The target was a tetratricopeptide repeat-containing protein from the bacterium Paenibacillus sp. 1_12, possibly only one domain of it. Repeats of this kind are short paired helices that stack together and often serve as docking surfaces for other proteins.

Target sequence: MEKLKLGNSAIESYKKCVEINSDNDDAHYNLGNLLYYQKLYKEALEHLDKAIEINPNDFNYYYNKGVVLTKTGNIQEAEASFRIYRKLLS

The site lay almost entirely on helices. At one end sat a polar and aromatic patch: the target's Asn33, Tyr36, Tyr37, Tyr63 and Asn64, with Val67 beside them. In the middle came Thr70, Lys71, Gly73 and Ile75. At the other end, Glu79, Phe82, Arg83, Tyr85 and Arg86 mixed charge with greasy surface.

The binder was a 71-residue miniprotein with two helices and a long loop after the second.

Starting binder sequence: SSMSAEEAVKEALDQAAELEAELEELKDDDSPEAKKRKEELTAMILDYKFMAEVVAANPDGELGPKPRIRQ

Folding the sequences together gives this model.
């Protein structure tokens, strides 16, 4: 996944994508990442959590969740997320 | 407001230090309950130290790297 800093139109496009298919973990992941770079951390976590709910085995979701939780000062939750990331690394 | 990488590293290491203090309090307790807690504490201490290493390696808080492409 390429690091992206995208404007509001990209966020709007991904929001429409998840409305069409709410069970697309990749779309939730991409939306969460864009929201993070816009400093919308609460919304970013909501979509990263949805991506994890749909597919709990992608280590990128847990790493990115850990990064967002670190930024918000939620250290115990960040640790838990990085722990799963480590467990899932191949 | 957002937390800096340096602050987060300190918080993670402070959590590990609190657990290390508890582990030290149990050093002479050989009960089965204490043995189980010592194992839990050892794992938790390592987990917080792992977090500190991950955060220190990524001070700008960049999201995870792209998958490697094998060609």
């Amino acid at each position: 996944m390429e690091k992206l800093k995208l404007g509001n139109s990209a966020i709007e496009s991904y929001k429409k994508c998840v409305e069409i298919n709410s069970d697309n973990d990749d779309a939730h992941y991409n939306l969460g990442n864009l929201l993070y770079y816009q400093k919308l951390y609460k919304e970013a976590l909501e979509h990263l959590d949805k991506a994890i709910e749909i597919n709990p085995n992608d280590f990128n979701y847990y790493y990115n969740k850990g990064v967002v939780l670190t930024k918000t000062g939620n250290i115990q939750e960040a640790e838990a997320s990085f722990r799963i990331y480590r467990k899932l690394l191949s | 407001s957002s937390m800096s990488a340096e602050e987060a590293v300190k918080e993670a290491l402070d959590q590990a230090a609190e657990l290390e203090a508890e582990l030290e309090e149990l050093k002479d307790d050989d009960s089965p309950e204490a043995k189980k807690r010592k194992e839990e504490l050892t794992a938790m201490i390592l987990d917080y130290k792992f977090m500190a290493e991950v955060v220190a390696a990524n001070p700008d808080g960049e999201l995870g790297p792209k998958p490697r492409i094998r060609q």

Helix 1 lay near the middle of the site, helix 2 ran along the charged and greasy end, and the loop reached the aromatic patch. Every structure and every verdict here came from a prediction model's reading of the interface; nothing was measured in a lab.

The starting design was the first reference. The first mutant combined p.Ala8Gln on helix 1 with p.Asp47Thr and p.Met51Ile on helix 2. It scored far above the reference and became the new one. Asp47 had formed a salt bridge with the target's Arg83 but sat close to Glu79, a like charge. Thr47 packed against Glu79, Phe82 and Arg83 and hydrogen-bonded to Arg86. Ile51 kept Met51's contacts with Ala78, Glu79 and Phe82 but not the one with Ile75, while Gln8 settled on Thr70, which Ala8 had only grazed. Relief from the like charge may have helped, though the three changes arrived together.

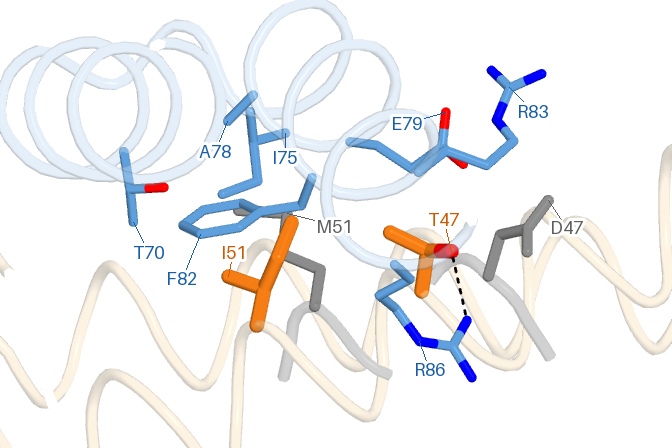
Close-up of p.Asp47Thr and p.Met51Ile near the target's Glu79, Phe82, Arg83 and Arg86, with old side chains gray, new ones orange and target residues blue. The close-ups each come from a single predicted structure, whose polar contacts are dashed; some don't hold up in repeat predictions, and the text doesn't count them.

The next mutant carried p.Leu46Val on helix 2, plus p.Glu62Lys and p.Leu63Tyr in the loop. The model rated it far less likely to bind, and could not place it reliably on the target. In the reference, Glu62 hydrogen-bonded to the target's Tyr37, and Leu63 nestled among Asn33, Tyr36, Tyr37, Asn64 and Val67. Lysine reversed the charge and tyrosine was bulkier, so either might have upset the loop; the mutant could not say which.

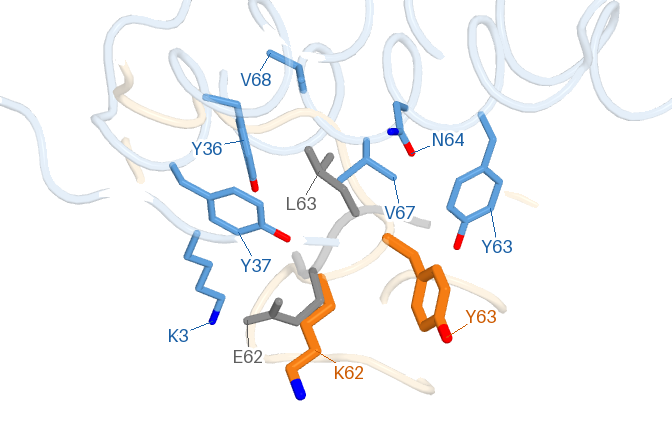
Close-up of p.Glu62Lys and p.Leu63Tyr near the target's Tyr36, Tyr37, Asn64 and Val67.

Then came p.Ala12Gly on helix 1 with p.Phe50Trp and p.Val54Ile on helix 2. The predicted loss was large, and again no dependable placement emerged. Phe50 had packed on Phe82, Tyr85 and Arg86 of the target, Val54 on Tyr63, and Ala12 had lightly touched Ile75. Tryptophan is larger than phenylalanine and may have been too big for that spot, but the blame could not be assigned among three changes.

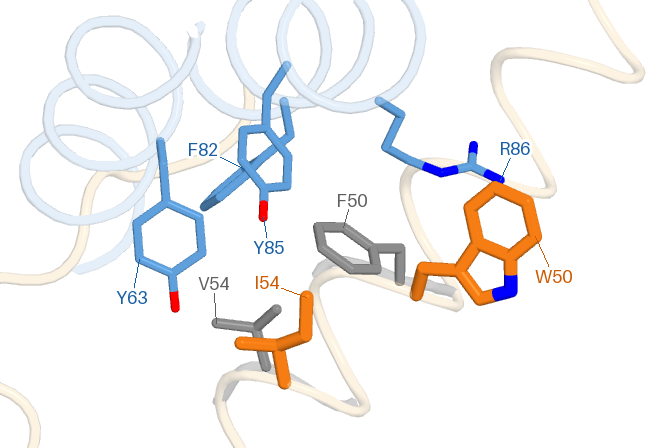
Close-up of p.Phe50Trp and p.Val54Ile near the target's Tyr63, Phe82, Tyr85 and Arg86.

A single change followed in the loop: p.Gly61Ile. By the model, this mutant was far less likely to bind than the reference, and its position on the target became uncertain. Gly61 had used its backbone to hydrogen-bond to the target's Tyr36. Isoleucine put a bulky side chain where there had been none, which probably crowded the loop.

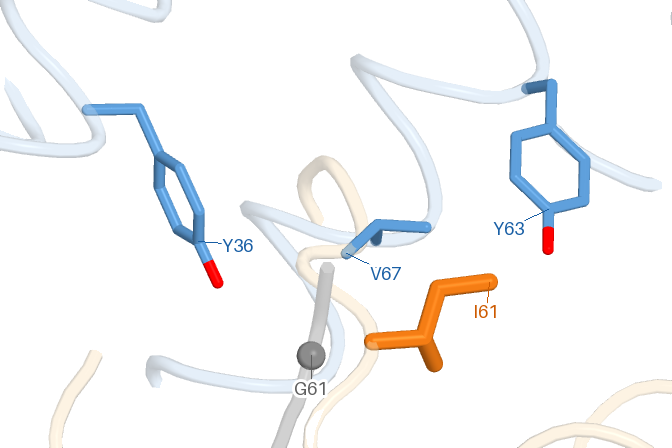
Close-up of p.Gly61Ile near the target's Tyr36, Tyr63 and Val67.

One residue along, p.Glu62Leu was tried alone. It scored far below the reference. This time the model did give a clear picture: Leu62 packed on the target's Tyr37, but the hydrogen bond Glu62 had made there was gone, as was the one from the backbone of the binder's Asp60 to Lys71. Leucine could offer greasy contact but no polar partner, and that exchange seemed a poor one.

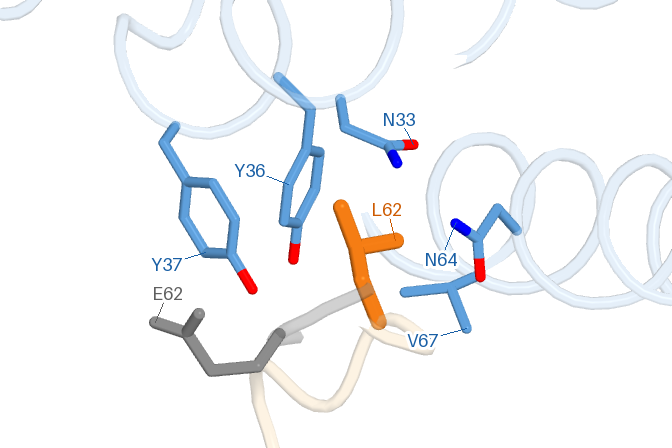
Close-up of p.Glu62Leu near the target's Tyr36, Tyr37 and Val67.

Back on helix 2, the next mutant was p.Phe50Ala, again a lone change. The modelled interaction became much weaker, with no trustworthy arrangement left to inspect. Phe50 had covered the target's Phe82, Tyr85 and Arg86. Alanine, small and without a ring, could hardly fill that space, and this was the likely reason.

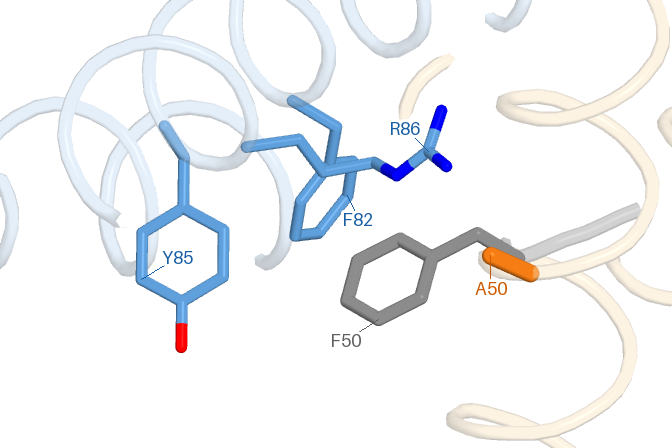
Close-up of p.Phe50Ala near the target's Phe82, Tyr85 and Arg86.

The following mutant joined p.Ile51Val on helix 2 to p.Glu62Ser and p.Leu63Ser in the loop. Its score fell far below the reference, and the model lost its grip on how the two proteins met. Ile51 had packed on Ala78, Glu79 and Phe82, while Glu62 and Leu63 had held the aromatic patch. Serine is too small and polar to replace leucine's greasy contact, a plausible part of the loss, though not one this mutant isolated.

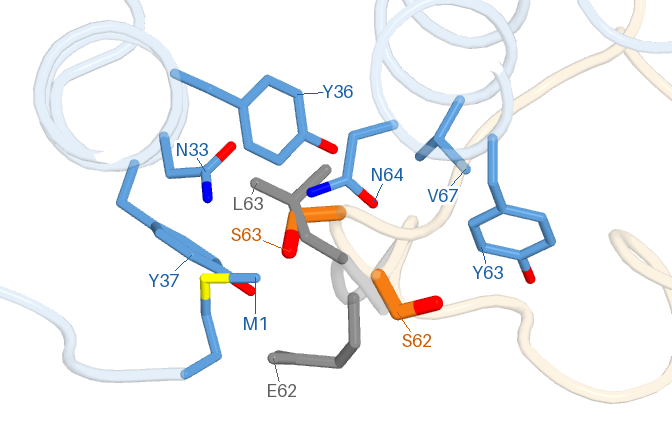
Close-up of p.Glu62Ser and p.Leu63Ser near the target's Asn33, Tyr36, Tyr37 and Val67.

Next, p.Gln15Lys on helix 1 was combined with p.Glu62Asn and p.Leu63Tyr. Again there was a large predicted loss and no settled pose. Gln15 had hydrogen-bonded to the target's Gln76, and the two loop residues had their usual partners around Tyr37. Asparagine is polar like glutamate but shorter and uncharged, so it may not have been an adequate stand-in. With three sites altered, that remained a guess.

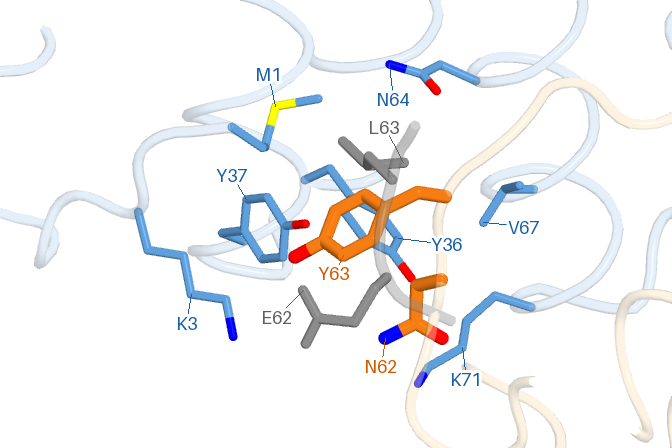
Close-up of p.Glu62Asn and p.Leu63Tyr near the target's Tyr36, Tyr37, Asn64 and Val67.

At the very start of the chain, p.Ser1Gln was tested alone. It scored level with the reference, which stayed in place. Ser1 had only brushed the target's Lys71 and Thr72, and Gln1 did the same. A residue so loosely engaged probably had little to give or lose.

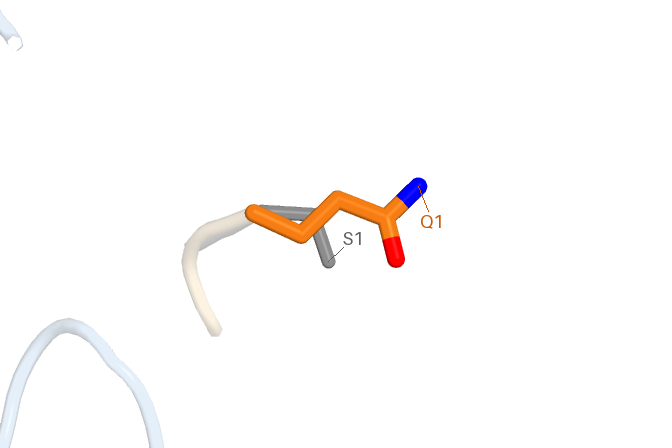
Close-up of p.Ser1Gln at the start of the binder chain, with no target residue near enough to be drawn.

The loop came up again with p.Asp60Glu, p.Leu63Asp and p.Lys66Gln. This mutant was far less likely to bind, by the model, which found no convincing pose. In the reference, the backbone of Asp60 hydrogen-bonded to Lys71, Leu63 filled its pocket around Tyr37, and Lys66 packed on Tyr63. A charged aspartate was an unlikely replacement for leucine in greasy surroundings, but the other two changes may have contributed.

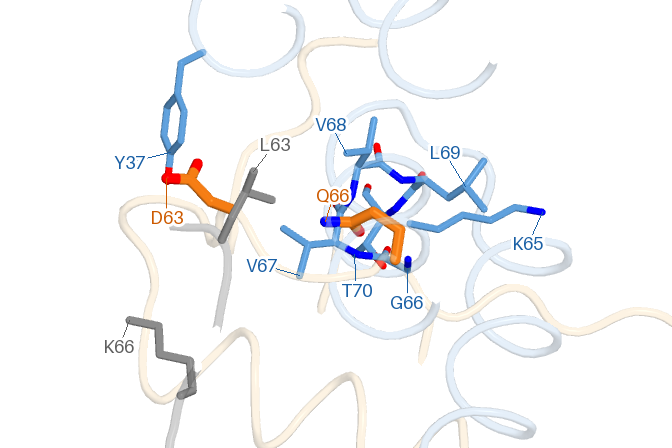
Close-up of p.Leu63Asp and p.Lys66Gln near the target's Tyr37, Val67 and Thr70.

The next mutant held p.Ala43Gly and p.Met44Val on helix 2 and p.Arg68Glu near the end of the loop. The model scored it far below the reference. The contacts explained little of this. Gly43 still touched Glu79 but no longer Arg83 or Arg86, Val44 packed on Glu79 just as Met44 had, and residue 68 had no lasting partner before or after. Glycine tends to loosen helices, so the harm may have been to the binder's own fold.

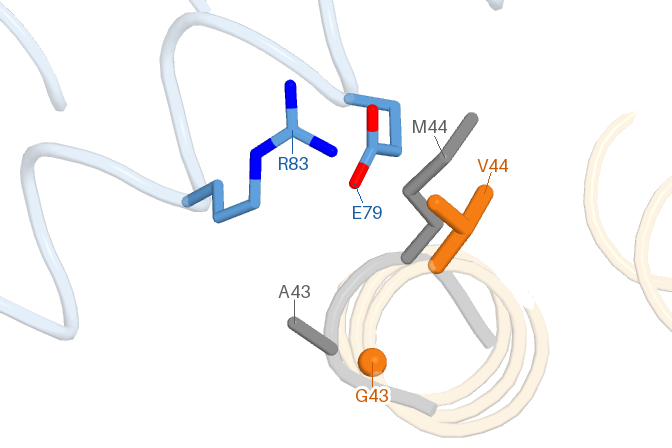
Close-up of p.Ala43Gly and p.Met44Val near the target's Glu79 and Arg83.

Then p.Glu62Ile was tried on its own. The predicted loss was large, and the model could not commit to a pose. Like leucine at this position, isoleucine had no polar group to replace glutamate's hydrogen bond to Tyr37, which fitted the outcome.

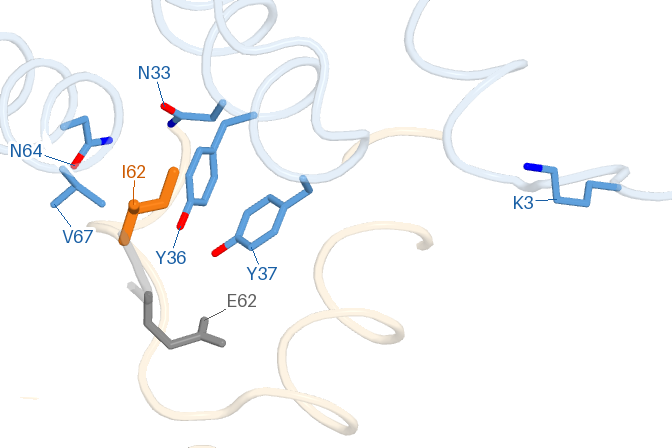
Close-up of p.Glu62Ile near the target's Asn33, Tyr36, Tyr37 and Val67.

On helix 1, p.Gln8Ala undid one of the changes the reference had taken on. The mutant scored about the same, and the reference was kept. Ala8 went back to lightly touching Thr70 and Ile75, while the binder's Met3 picked up Ile75 and its Thr47 packed on Arg86. The packing of Gln8 on Thr70 therefore seemed to matter little, which suggested that the first mutant's gain came mostly from Thr47, Ile51 or the pair.

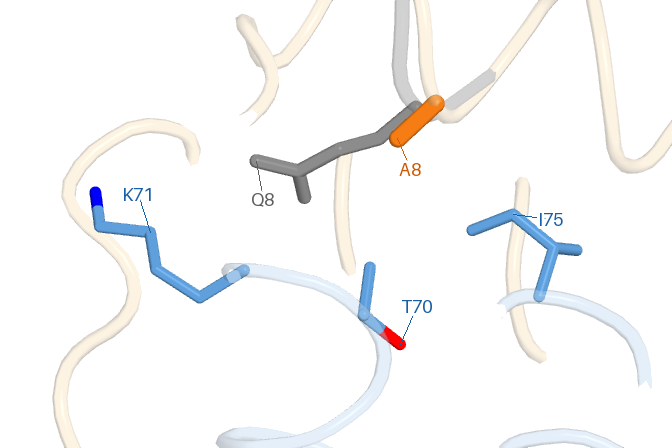
Close-up of p.Gln8Ala near the target's Thr70, Lys71 and Ile75.

Also on helix 1 was p.Glu11Lys, a full reversal of charge. The model saw no real difference from the reference, which stayed. Glu11 had packed on the target's Ile75; Lys11 did too, and added Gly73. Neither neighbor carries a side-chain charge, which may be why the reversal was tolerated.

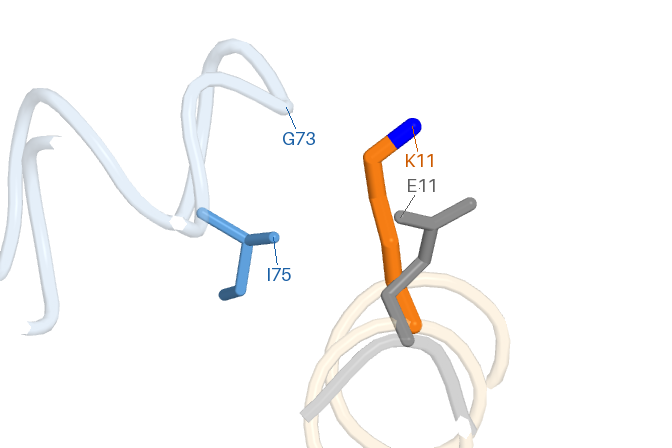
Close-up of p.Glu11Lys near the target's Gly73 and Ile75.

The next mutant brought together p.Leu46Ser on helix 2, p.Glu62Ile in the loop and p.Arg68Tyr further along. The modelled interaction was far weaker, and the binder sat differently on the target. Ile62 moved in among Asn33, Tyr36, Tyr37, Asn64 and Val67, largely the ground Leu63 had held. The binder's Lys66 gained a salt bridge with Asp26, but backbone hydrogen bonds from Asp60 to Lys71 and from Gly61 to Tyr36 disappeared. A greasy residue at 62 may have competed with Leu63 for the same surface.

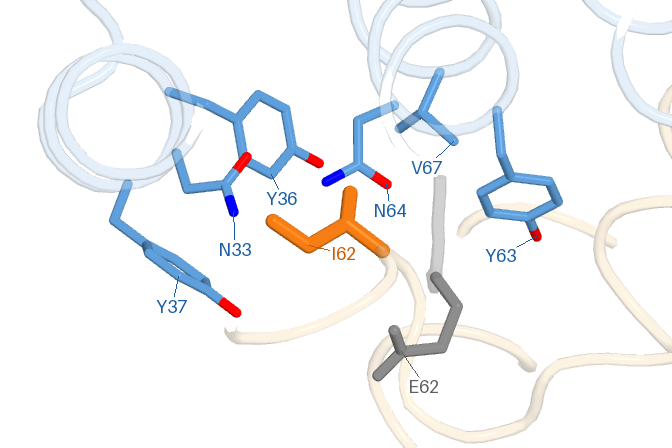
Close-up of p.Glu62Ile near the target's Asn33, Tyr36, Tyr37 and Val67.

Position 46 then changed alone, as p.Leu46Glu. This mutant scored above the reference, a plain gain, and replaced it. Leu46 had merely grazed the target's Arg86, whereas Glu46 formed a salt bridge with it. Tyr48 of the binder also gained contact with Gln76, while Val54 let go of Tyr63. Opposite charges meeting at Arg86 offered the simplest explanation.

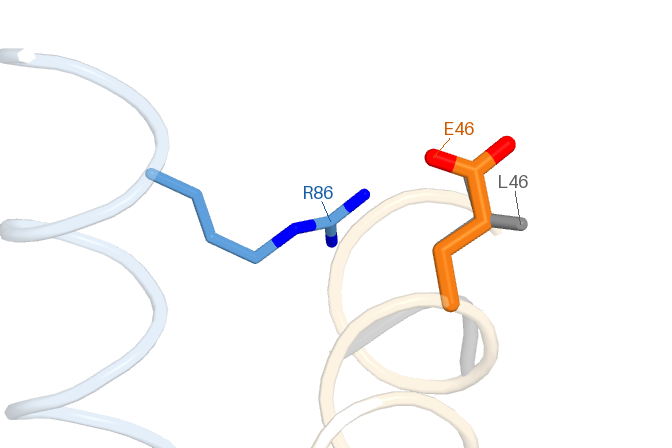
Close-up of p.Leu46Glu near the target's Arg86.

With Glu46 in the reference, the next mutant carried p.Thr47Asp and p.Phe50Tyr on helix 2 and p.Lys66Asn in the loop. It was less likely to bind, by the model, and was set aside. Asp47 made salt bridges with Arg83 and Arg86 but again lay near the like-charged Glu79. Tyr50 kept Phe82 and Arg86 and lost Tyr85. Asn66 gave up the packing of Lys66 on Phe59 and Tyr85, keeping only a faint touch on Tyr63. The shorter asparagine may have cost some contact, but the shares could not be separated.

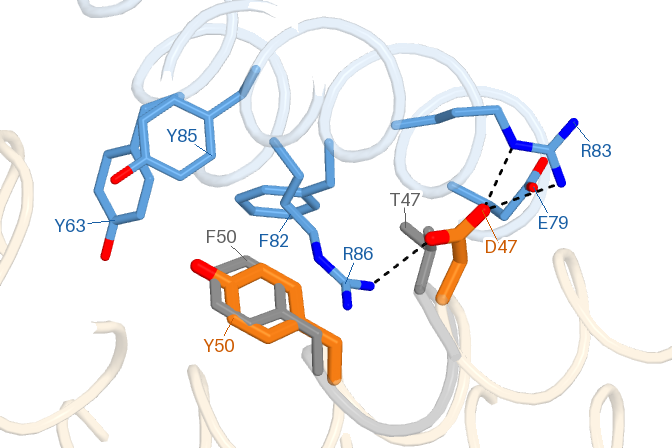
Close-up of p.Thr47Asp, p.Phe50Tyr and p.Lys66Asn near the target's Tyr63, Glu79, Arg83 and Tyr85.

Another mutant combined p.Glu46His and p.Phe50Tyr on helix 2 with p.Pro67Leu in the loop. It fell far below the reference, with no reliable placement. Glu46 had its salt bridge with Arg86, Phe50 its aromatic and greasy neighbors, and Pro67 its packing on Tyr63. Histidine lacks glutamate's negative charge, so losing the salt bridge may have been part of the trouble, alongside the other two changes.

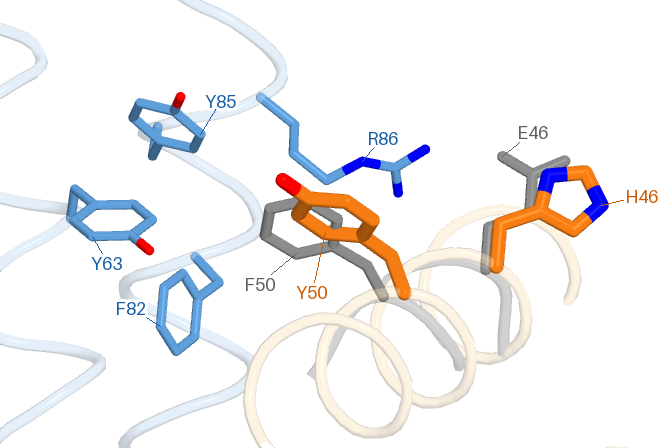
Close-up of p.Glu46His and p.Phe50Tyr near the target's Phe82, Tyr85 and Arg86.

That left the reference with Glu46 as the best design overall. It differed from the start by p.Ala8Gln, p.Leu46Glu, p.Asp47Thr and p.Met51Ile, and its predicted gain over the start was large.

Final binder sequence: SSMSAEEQVKEALDQAAELEAELEELKDDDSPEAKKRKEELTAMIETYKFIAEVVAANPDGELGPKPRIRQ

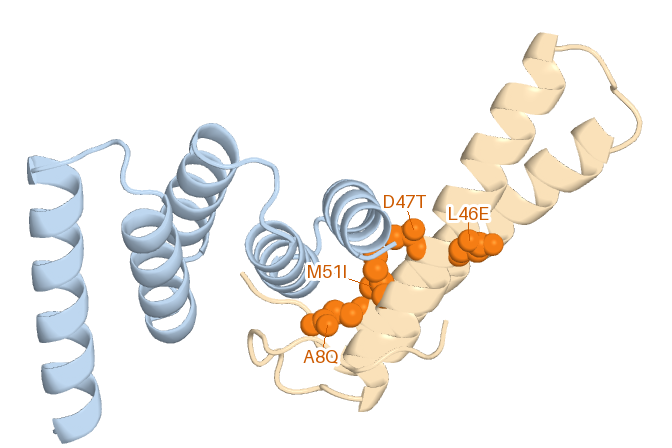
The whole final complex, with the target pale blue, the binder pale orange and the side chains that differ from the start shown as orange spheres.

What, then, did this target want from a binder, as far as the predictions went? At the aromatic patch, they favored keeping glutamate at 62, where it could hydrogen-bond to Tyr37: leucine and isoleucine each failed there alone, and no mutant altered at 62 held its score. They favored glycine at 61, since isoleucine alone was heavily penalized. Leucine at 63 looked valuable for its greasy contacts, and tyrosine, serine and aspartate all accompanied large losses, but always beside other changes.

Along helix 2, the predictions favored an aromatic residue at 50 against Phe82 and Tyr85. Alanine alone did badly; tryptophan and tyrosine appeared only in losing combinations, so phenylalanine was the safest choice. At 46, a negative charge facing Arg86 was supported by a change made alone. At 47 and 51, threonine and isoleucine looked better than aspartate and methionine as a pair, with their separate shares unknown. Near Glu79, another negative charge was best treated with caution.

Positions 1, 8 and 11 tolerated the single changes tried, so they offered room to vary but little predicted gain. Positions 43, 44, 66, 67 and 68 changed only in company, and their own worth stayed open. The predictions favored protecting the loop and Phe50 first, then matching charge around Arg86. Whether any of these designs truly binds remained a question for the bench.